# Fitting a nanobody to the strands of a RelE/ParE family toxin

The surface this nanobody covers is a patch of β-strands bordered by loops, where exposed backbone and hydrophobic side chains lie among charged ones. It belongs to a type II toxin-antitoxin system RelE/ParE family toxin from a Verrucomicrobiota bacterium, and the sequence may represent just one domain.

Target: MEPWKIVFDEAAFHLFTASSAFERRKLLDAFADLRTNPQRDADYEGKDAAGRILSVWAMRPFLITYWLDSFISEIRIVNIEKIKY

Starting nanobody: DVQLVESGGGVVQPGGSLRLSCVASGYKYKLYVMGWYRQAPGKEREKVAHITTLGITNYADSAKGRFTISRDESKNTVYLQMNSLRPEDTAAYYCRADDLARRLTYWGQGTLVTVSS

The predicted pose of the binder on its target:
């Protein structure tokens, strides 16, 4: 019922702000998709060193790493990587 | 061409330990996910573990608590530390790497692990 909120970790924020306007639009569209369907199947799933369960989504040209905090309805964007060709 | 070369397999008694290594070479693009799969005779290949470049790990239930996957980016090497080995762990173990830029999956030739009394 409550809309999910996108929250950036520091690394993800830096990648986002350093991206072009076109790239930022693509990322914002992807985040909107995540907010409407936060339980979507990820391309990869696993734990980080702190034991958090993370999802990895290959939304080309980006690799988006996130986890869901269902208690407060937050999608925490842990990292964004640009896939190098 | 990407090549994955496994090593560290062998014959060990139940309760023993082995450390598998997989060295990647020939890649042009980052191998974002690497992992280990295994195949026992007459069975389908199954995931054992995977690890991403960010150190995000996933283990099959049969491996949790006994196996540890790790990755050395400076050597482009992935490891599988296998402890408390059981006869049902007997299989060919295969290294896998994913090239997300080309949407390609690479496999090694495998290293045999035999756990027997």
């Amino acid at each position: 019922m409550e809309p999910w909120k996108i929250v950036f970790d520091e690394a993800a924020f830096h990648l986002f702000t350093a991206s072009s306007a076109f790239e930022r639009r693509k990322l914002l569209d992807a985040f909107a998709d995540l907010r409407t369907n936060p339980q979507r199947d990820a391309d990869y799933e696993g734990k980080d060193a702190a034991g958090r369960i993370l999802s990895v989504w290959a939304m080309r040209p980006f690799l988006i790493t996130y986890w869901l905090d269902s208690f407060i309805s937050e999608i925490r964007i842990v990292n964004i990587e640009k896939i190098k060709y | 061409d990407v090549q994955l070369v496994e090593s560290g397999g062998g014959v060990v008694q139940p309760g023993g330990s082995l450390r598998l290594s997989c060295v990647a070479s020939g890649y042009k693009y980052k191998l974002y996910v690497m992992g280990w799969y295994r195949q026992a005779p007459g069975k389908e290949r199954e995931k054992v573990a995977h690890i991403t470049t960010l150190g995000i790990t996933n283990y099959a239930d049969s491996a949790k608590g006994r196996f540890t996957i790790s990755r050395d980016e400076s050597k482009n090497t992935v490891y599988l530390q296998m402890n408390s080995l059981r006869p049902e762990d007997t299989a060919a173990y295969y290294c896998r790497a994913d090239d997300l830029a080309r949407r390609l999956t690479y496999w090694g030739q495998g290293t045999l692990v035999t756990v027997s009394s």

Numbering runs sequentially along each chain rather than following an antibody scheme. All structures and outcomes here are computed, not measured, with each effect judged by comparing predicted interfaces.

In the starting model, the binder's CDR2 lies along the target strand from Glu45 to Lys47, and its CDR3 sits against target Tyr44, Arg60, Leu63 and Tyr85. CDR1 reaches toward the target's C-terminal residues. Every mutation is in the binder, and each trial is made from and compared with the current lead, the best design so far.

## Trial 1: T53K and L54F

With T53K and L54F in CDR2, the variant underperforms the starting design in silico by a wide margin. Binder Thr53 only grazes target Glu81, while binder Leu54 rests on target Thr65 and Asn79. A lysine near a glutamate looks attractive on paper, but the variant has no reliable placement on the target. Both side chains grow, so crowding at either is possible. The starting design remains the lead.

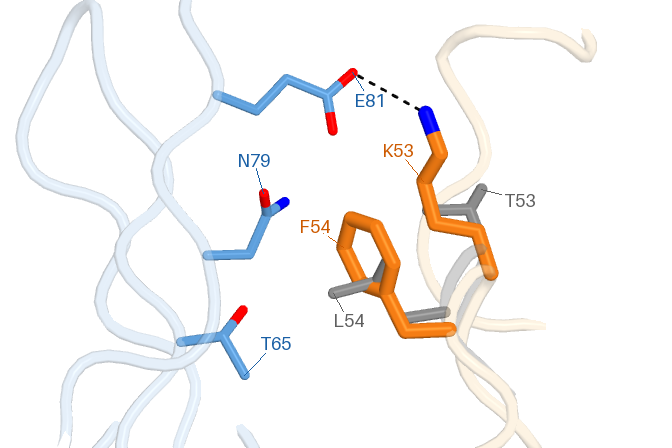
T53K and L54F near target Thr65, Asn79 and Glu81, with old side chains in gray, new ones in orange and target residues in blue. Dashes in these pictures mark polar contacts in a single prediction; the text counts only contacts that most of the models share.

## Trial 2: L54Y, I56V and N58Y

The CDR2 combination L54Y, I56V and N58Y outperforms the starting design in silico. Binder Tyr54 keeps the leucine's contacts with target Thr65 and Asn79 and extends to Val78. The smaller binder Val56 still sits on target Gly46 and Leu54, trading Lys47 for the target's own Val56. Binder Tyr58 gives up the asparagine's hydrogen bond to the target Glu45 backbone and only skims that strand.

Elsewhere, binder Tyr32 gains a hydrogen bond to the target Lys82 backbone, binder Thr53 gains one to target Glu81, and binder His50 settles against target Tyr44. Binder Lys30 loses its salt bridge with target Glu81. This suggests a modest reseating of the interface, though no single mutation can take the credit. All three carry forward into the new lead.

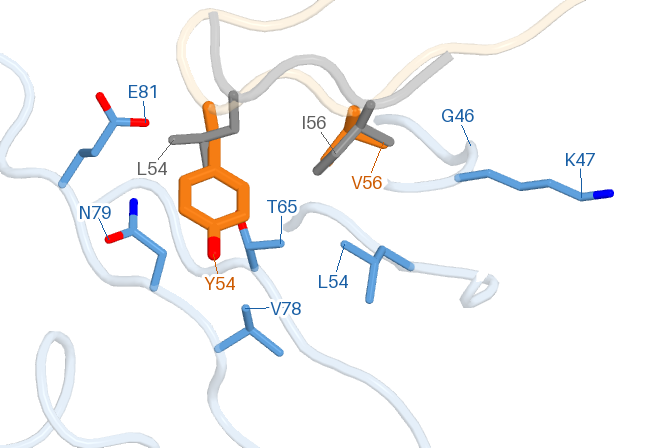
I56V and L54Y with target Gly46, Lys47, Leu54, Thr65, Val78, Asn79 and Glu81.

## Trial 3: T53K

On its own, T53K badly underperforms the current lead in silico. It removes the hydrogen bond from binder Thr53 to target Glu81, and no credible complex emerges. I infer that this spot suits a short hydroxyl side chain, and that lysine is too long to exploit the nearby charge. The same mutation may well account for trial 1.

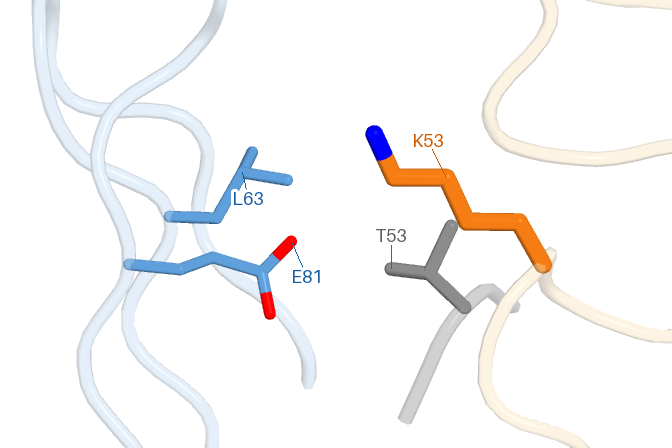
T53K beside target Leu63 and Glu81.

## Trial 4: Y54E and V56W

Pairing Y54E with V56W gives a variant that greatly underperforms in silico. In the lead, binder Tyr54 covers target Thr65, Val78 and Asn79, and binder Val56 nestles against target Gly46, Leu54 and Val56. The variant cannot be placed with any certainty. Glutamate puts a charge where a ring lay, and tryptophan needs far more room than valine, so either could be responsible.

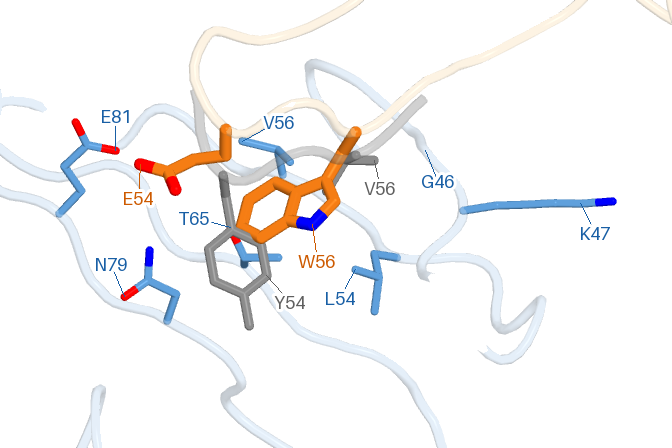
V56W and Y54E among target Gly46, Lys47, Leu54, Val56, Thr65, Asn79 and Glu81.

## Trial 5: L100D

L100D, in CDR3, underperforms the current lead severely in silico. Binder Leu100 lies among target Tyr44, Leu63 and Ile83, with its backbone hydrogen-bonded to target Arg60. With aspartate, the model finds no convincing arrangement. Despite the neighboring arginine, the side chain's surroundings are largely hydrophobic, and burying a carboxylate there is probably costly.

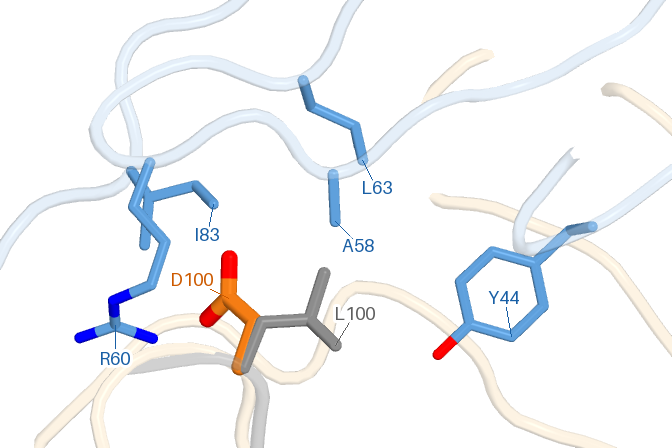
L100D laid onto the earlier design's pose, with target Tyr44, Ala58, Arg60, Leu63 and Ile83.

## Trial 6: Y32L, V33Y and L100F

Together, Y32L, V33Y and L100F underperform heavily in silico. Binder Tyr32, in CDR1, leans on target Leu63 and Ile83 and hydrogen-bonds to the backbone of target Lys82 and Lys84. Binder Val33 and Leu100 both meet target Tyr44. The variant loses the Tyr32 hydroxyl and adds rings beside target Tyr44, and its position becomes uncertain. Lost hydrogen bonding and crowding are both plausible causes.

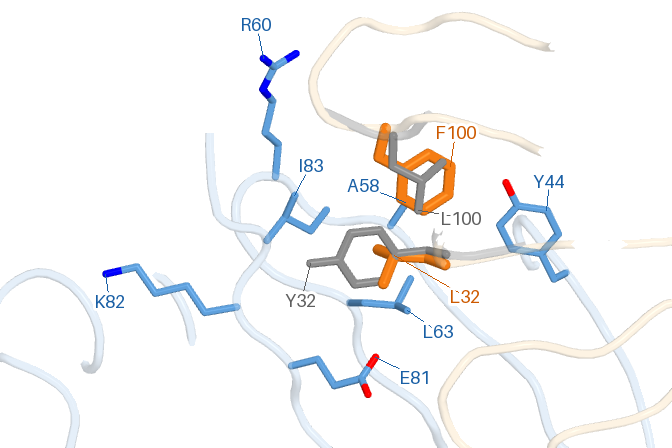
L100F and Y32L with target Tyr44, Arg60, Leu63, Glu81, Lys82 and Ile83.

## Trial 7: D98F

The CDR3 mutation D98F strongly underperforms the current lead in silico. Binder Asp98 hydrogen-bonds to target Tyr44, most likely through the tyrosine's hydroxyl. Phenylalanine cannot do that and is much bulkier, and no dependable binding mode remains. This side of the target tyrosine appears to need a compact polar partner.

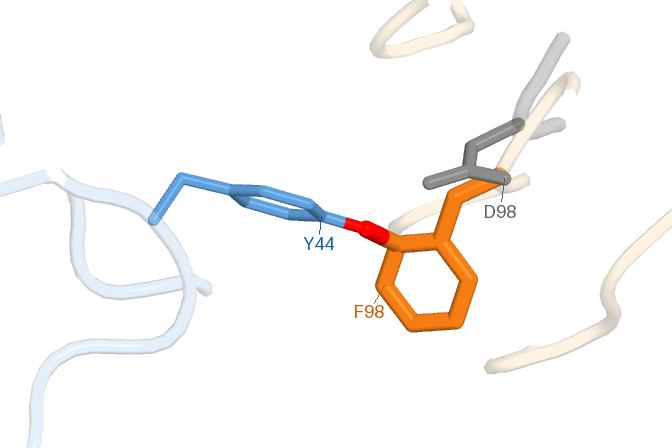
D98F next to target Tyr44.

## Trial 8: K30I

K30I, in CDR1, outperforms the current lead in silico. Binder Lys30 has only brushed target Glu81 since trial 2, so there is no salt bridge left to lose. The isoleucine makes equally slight contact with target Lys84. Removing a positive charge near that lysine may help, but the contacts do not explain the gain. Ile30 becomes part of the lead.

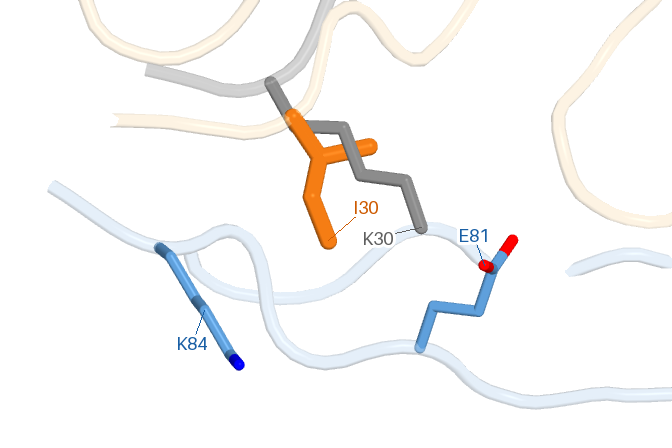
K30I near target Glu81 and Lys84.

## Trial 9: A101L

With A101L in CDR3, the design underperforms by a long way in silico. Binder Ala101 sits against target Tyr85, whereas the leucine variant finds no clear seat on the target. The chemistry stays hydrophobic, so size is the likely problem: a methyl group may be about all that fits at such close range.

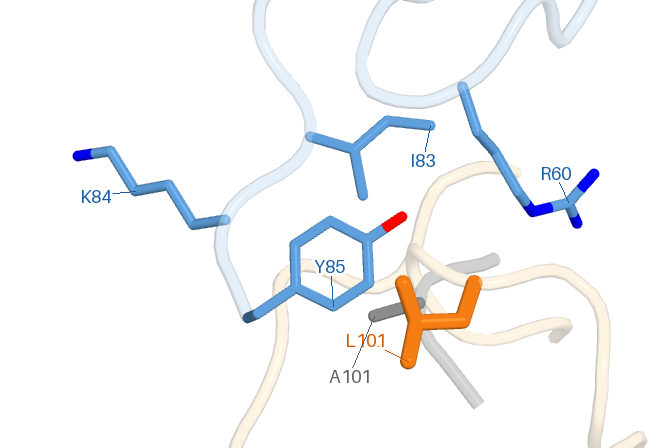
A101L laid onto the earlier design's pose, with target Arg60, Ile83, Lys84 and Tyr85.

## Trial 10: L100F and L104D

The CDR3 pair L100F and L104D markedly underperforms the current lead in silico, and the complex is poorly defined. Binder Leu104 has no persistent contact with the target, while binder Leu100 occupies the hollow between target Tyr44, Leu63 and Ile83. Phenylalanine there has now appeared in two unfavorable variants, hinting at a size limit. It is not tested alone, however, and Asp104 could disturb the loop itself.

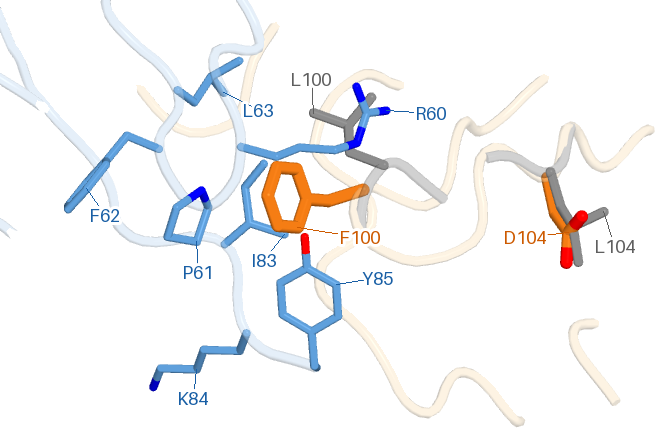
L100F and L104D laid onto the earlier design's pose, with target Arg60, Pro61, Phe62, Leu63, Ile83, Lys84 and Tyr85.

## Trial 11: K28G and Y29N

Introducing K28G and Y29N in CDR1 yields a design that outperforms the current lead in silico. Binder position 28 makes no lasting target contact before or after. Binder Tyr29, which lay against target Tyr85 at the start, by now only grazes target Lys84, and the asparagine just brushes target Tyr85. The contacts offer little explanation, though shedding bulk and charge at the rim might let CDR1 settle more easily. Both mutations are kept in the new lead.

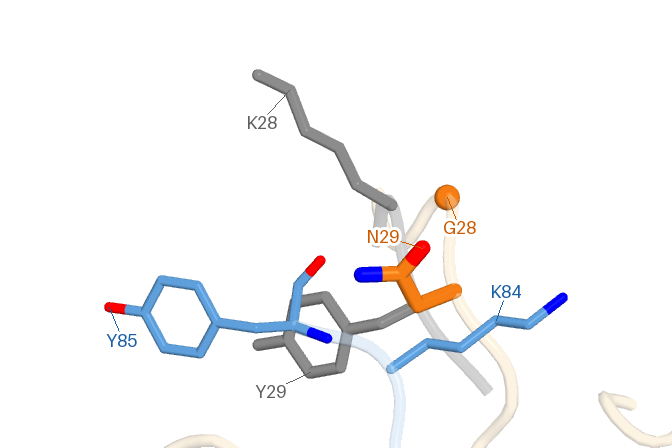
Y29N and K28G near target Lys84 and Tyr85.

## Trial 12: N29D, Y32H and Y54R

The trio N29D, Y32H and Y54R underperforms drastically in silico, leaving no trustworthy model of the complex. Binder Asn29 is peripheral, but histidine at 32 probably cannot match the tyrosine's reach to the target Lys82 and Lys84 backbone. Arginine at 54 replaces a ring lying on target Val78 and Asn79 with a flexible, charged chain. Their separate effects are unknown.

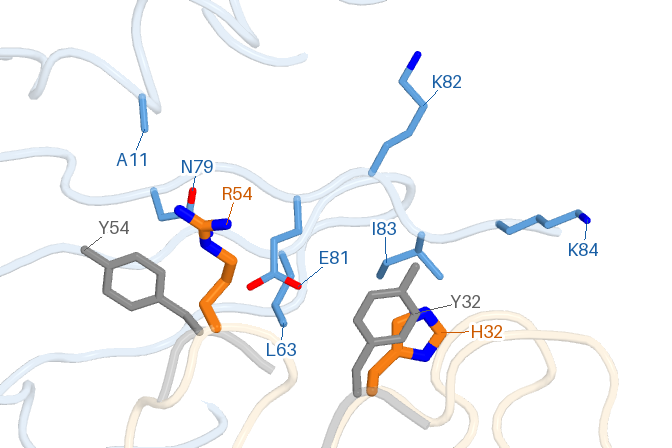
Y32H and Y54R with target Leu63, Asn79, Glu81, Lys82, Ile83 and Lys84.

## Trial 13: N29E, H50R and Y58K

Combining N29E, H50R and Y58K, the variant underperforms the current lead considerably in silico. Like the histidine, binder Arg50 rests on target Tyr44 and hydrogen-bonds to the target Glu45 backbone. Binder Lys58 skims target Glu45 and Gly46 as the tyrosine did, and binder Glu29 loses the faint contact with target Tyr85.

The notable loss is the hydrogen bond from binder Asp98 to target Tyr44. The longer arginine may disturb that pairing, which would fit trial 7, but the mutation is not isolated.

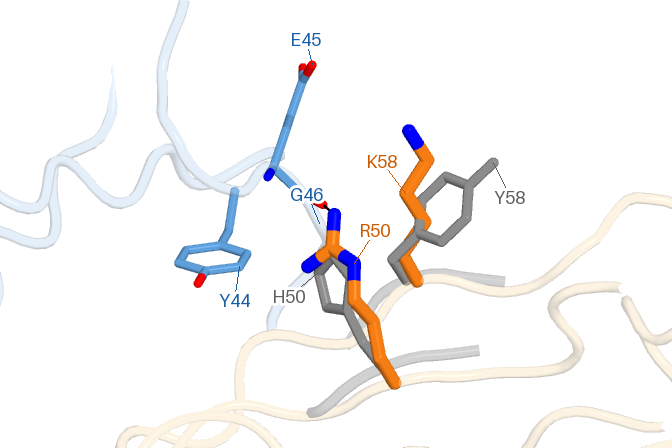
H50R and Y58K along target Tyr44, Glu45 and Gly46.

## Trial 14: Y54N and R103I

Y54N with R103I underperforms the current lead in silico. Binder Asn54 hydrogen-bonds to target Asn79 but no longer reaches Val78. In CDR3, binder Ile103 stays against target Arg60 while removing the close approach of two positive charges. Both changes sound helpful, yet binder Tyr32 loses its bond to the target Lys82 backbone and binder Leu100 loses touch with target Ile83. The local gains apparently do not make up for a looser fit elsewhere.

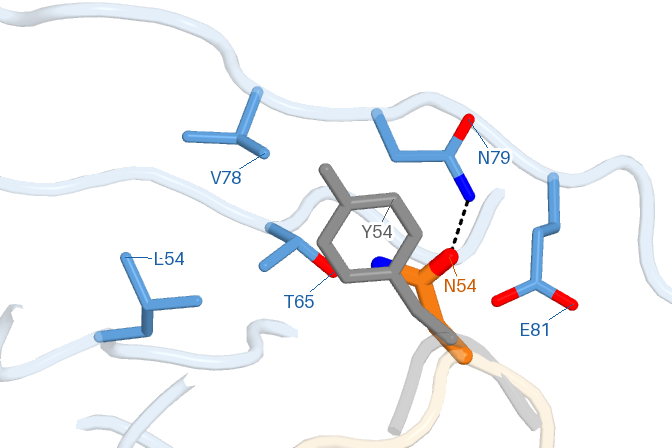
Y54N with target Leu54, Thr65, Val78, Asn79 and Glu81.

## Trial 15: N29D, H50F and T53I

A variant carrying N29D, H50F and T53I underperforms very substantially in silico, with no settled position on the target. Phenylalanine cannot reproduce the hydrogen bond from binder His50 to the target Glu45 backbone, nor isoleucine the one from binder Thr53 to target Glu81. Leaving those target groups without partners is a likely cost, though a contribution from Asp29 cannot be excluded.

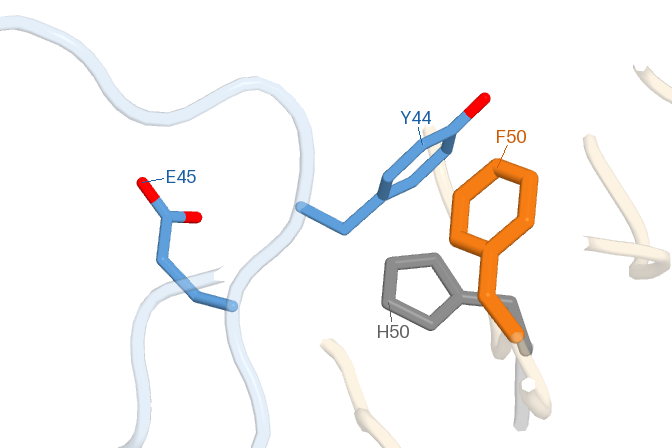
H50F beside target Tyr44 and Glu45.

## Trial 16: G55E, V56K and R102D

G55E, V56K and R102D together greatly underperform the current lead in silico, and the predicted docking becomes unreliable. Binder Gly55 and Arg102 make only glancing contact with target Lys47 and Tyr85, respectively. I suspect V56K most, since it puts a charge against target Gly46, Leu54 and Val56. Replacing the glycine could also strain the CDR2 turn.

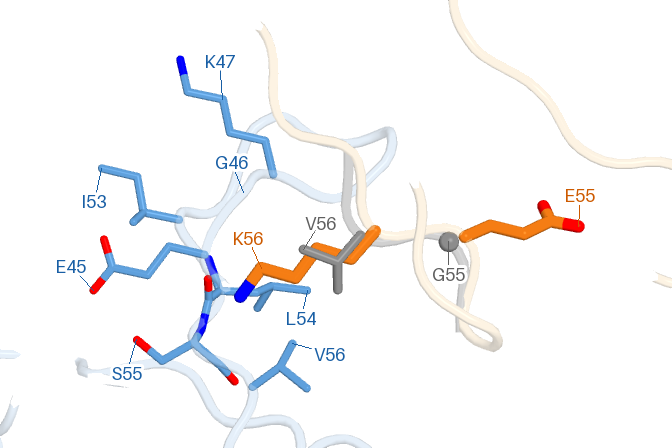
V56K and G55E laid onto the earlier design's pose, with target Glu45, Gly46, Lys47, Leu54 and Val56.

## Trial 17: Y58T and L100E

With Y58T and L100E, the design again underperforms by a large margin in silico. Binder Thr58 remains at the fringe of target Glu45 and Gly46. Binder Glu100 keeps the backbone bond to target Arg60 and adds a salt bridge with it, plus a hydrogen bond to target Tyr44. However, it abandons target Leu63 and Ile83, and binder Tyr32 loses its bond to the target Lys82 backbone. Read alongside L100D, this suggests that polar contacts cannot replace hydrophobic filling here.

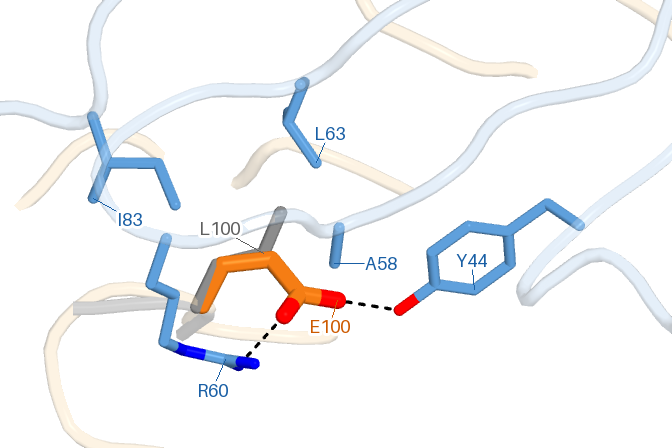
L100E among target Tyr44, Ala58, Arg60, Leu63 and Ile83.

## Trial 18: Y54F, T57N and L100V

The set Y54F, T57N and L100V underperforms the current lead in silico. Binder Phe54 shifts from target Val78 and Asn79 to target Val56 and Leu63. Binder Asn57 preserves the main-chain hydrogen bond with target Lys47, which needs no particular side chain. The shorter binder Val100 retains target Tyr44, Ile83 and the bond to Arg60, but misses Leu63.

Binder Asp98 gains packing against target Tyr44, while binder Tyr32 again loses its bond to the target Lys82 backbone. These fairly conservative changes seem to keep the binding mode but fit it less well.

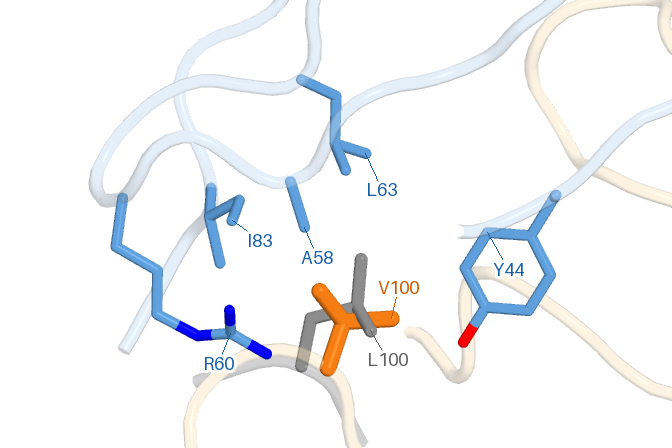
L100V with target Tyr44, Ala58, Arg60, Leu63 and Ile83.

## Trial 19: H50N, D98W and R103W

H50N, D98W and R103W produce a variant that severely underperforms in silico and cannot be positioned reliably. Binder His50 and Asp98 both engage target Tyr44, and binder Arg103 lies against target Arg60. Since phenylalanine at 98 is damaging by itself, tryptophan there is a reasonable suspect, although the other mutations may contribute.

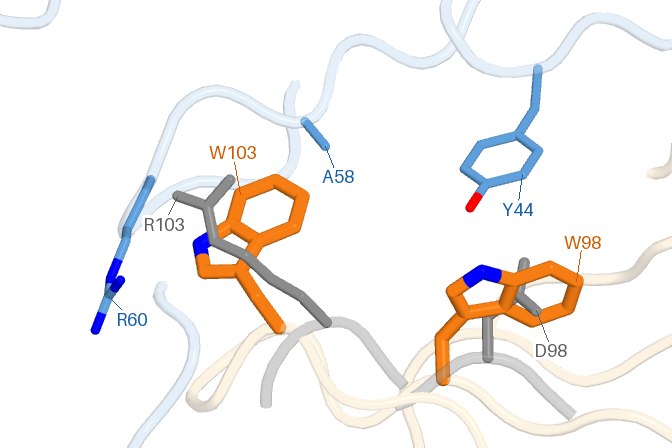
R103W and D98W near target Tyr44, Ala58 and Arg60.

## What this target wants from a binder

The best design is the lead from trial 11, carrying K28G, Y29N, K30I, L54Y, I56V and N58Y. It far outperforms the starting nanobody in silico, although its predicted interface is only moderately confident and real binding is unknown.

Final nanobody: DVQLVESGGGVVQPGGSLRLSCVASGYGNILYVMGWYRQAPGKEREKVAHITTYGVTYYADSAKGRFTISRDESKNTVYLQMNSLRPEDTAAYYCRADDLARRLTYWGQGTLVTVSS

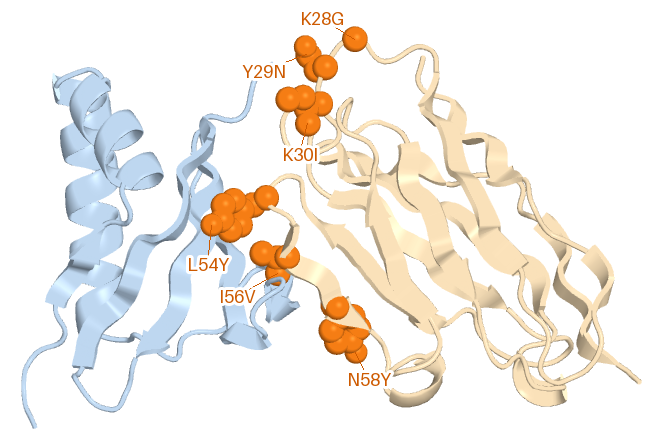
The whole final complex, with the target in pale blue, the binder in pale orange and side chains that differ from the start as orange spheres.

The predictions favor a medium-sized aliphatic side chain, leucine, at binder position 100, filling the space between target Tyr44, Leu63 and Ile83. Single mutations also support a compact hydrogen-bond acceptor at binder 98 for target Tyr44, a short hydroxyl at binder 53 for target Glu81, and a very small residue at binder 101 against target Tyr85.

Combined mutations give less direct evidence for the rest. The favored binder has Tyr32 bridging the target's hydrophobic patch and C-terminal backbone, with Val33 and His50 against target Tyr44. Its Tyr54 covers target Val78 and Asn79, and its Val56 fits against target Gly46, Leu54 and Val56. Binder His50 and the main chain at 57 hydrogen-bond to the backbone of the target's Glu45 to Lys47 strand.

The predictions argue against charges on the hydrophobic contacts, extra bulk at binder 53, 98 or 101, and new polar bonds bought at the expense of packing. The room for change appears to lie at the rim, where they favor uncharged residues at binder positions 28 to 30.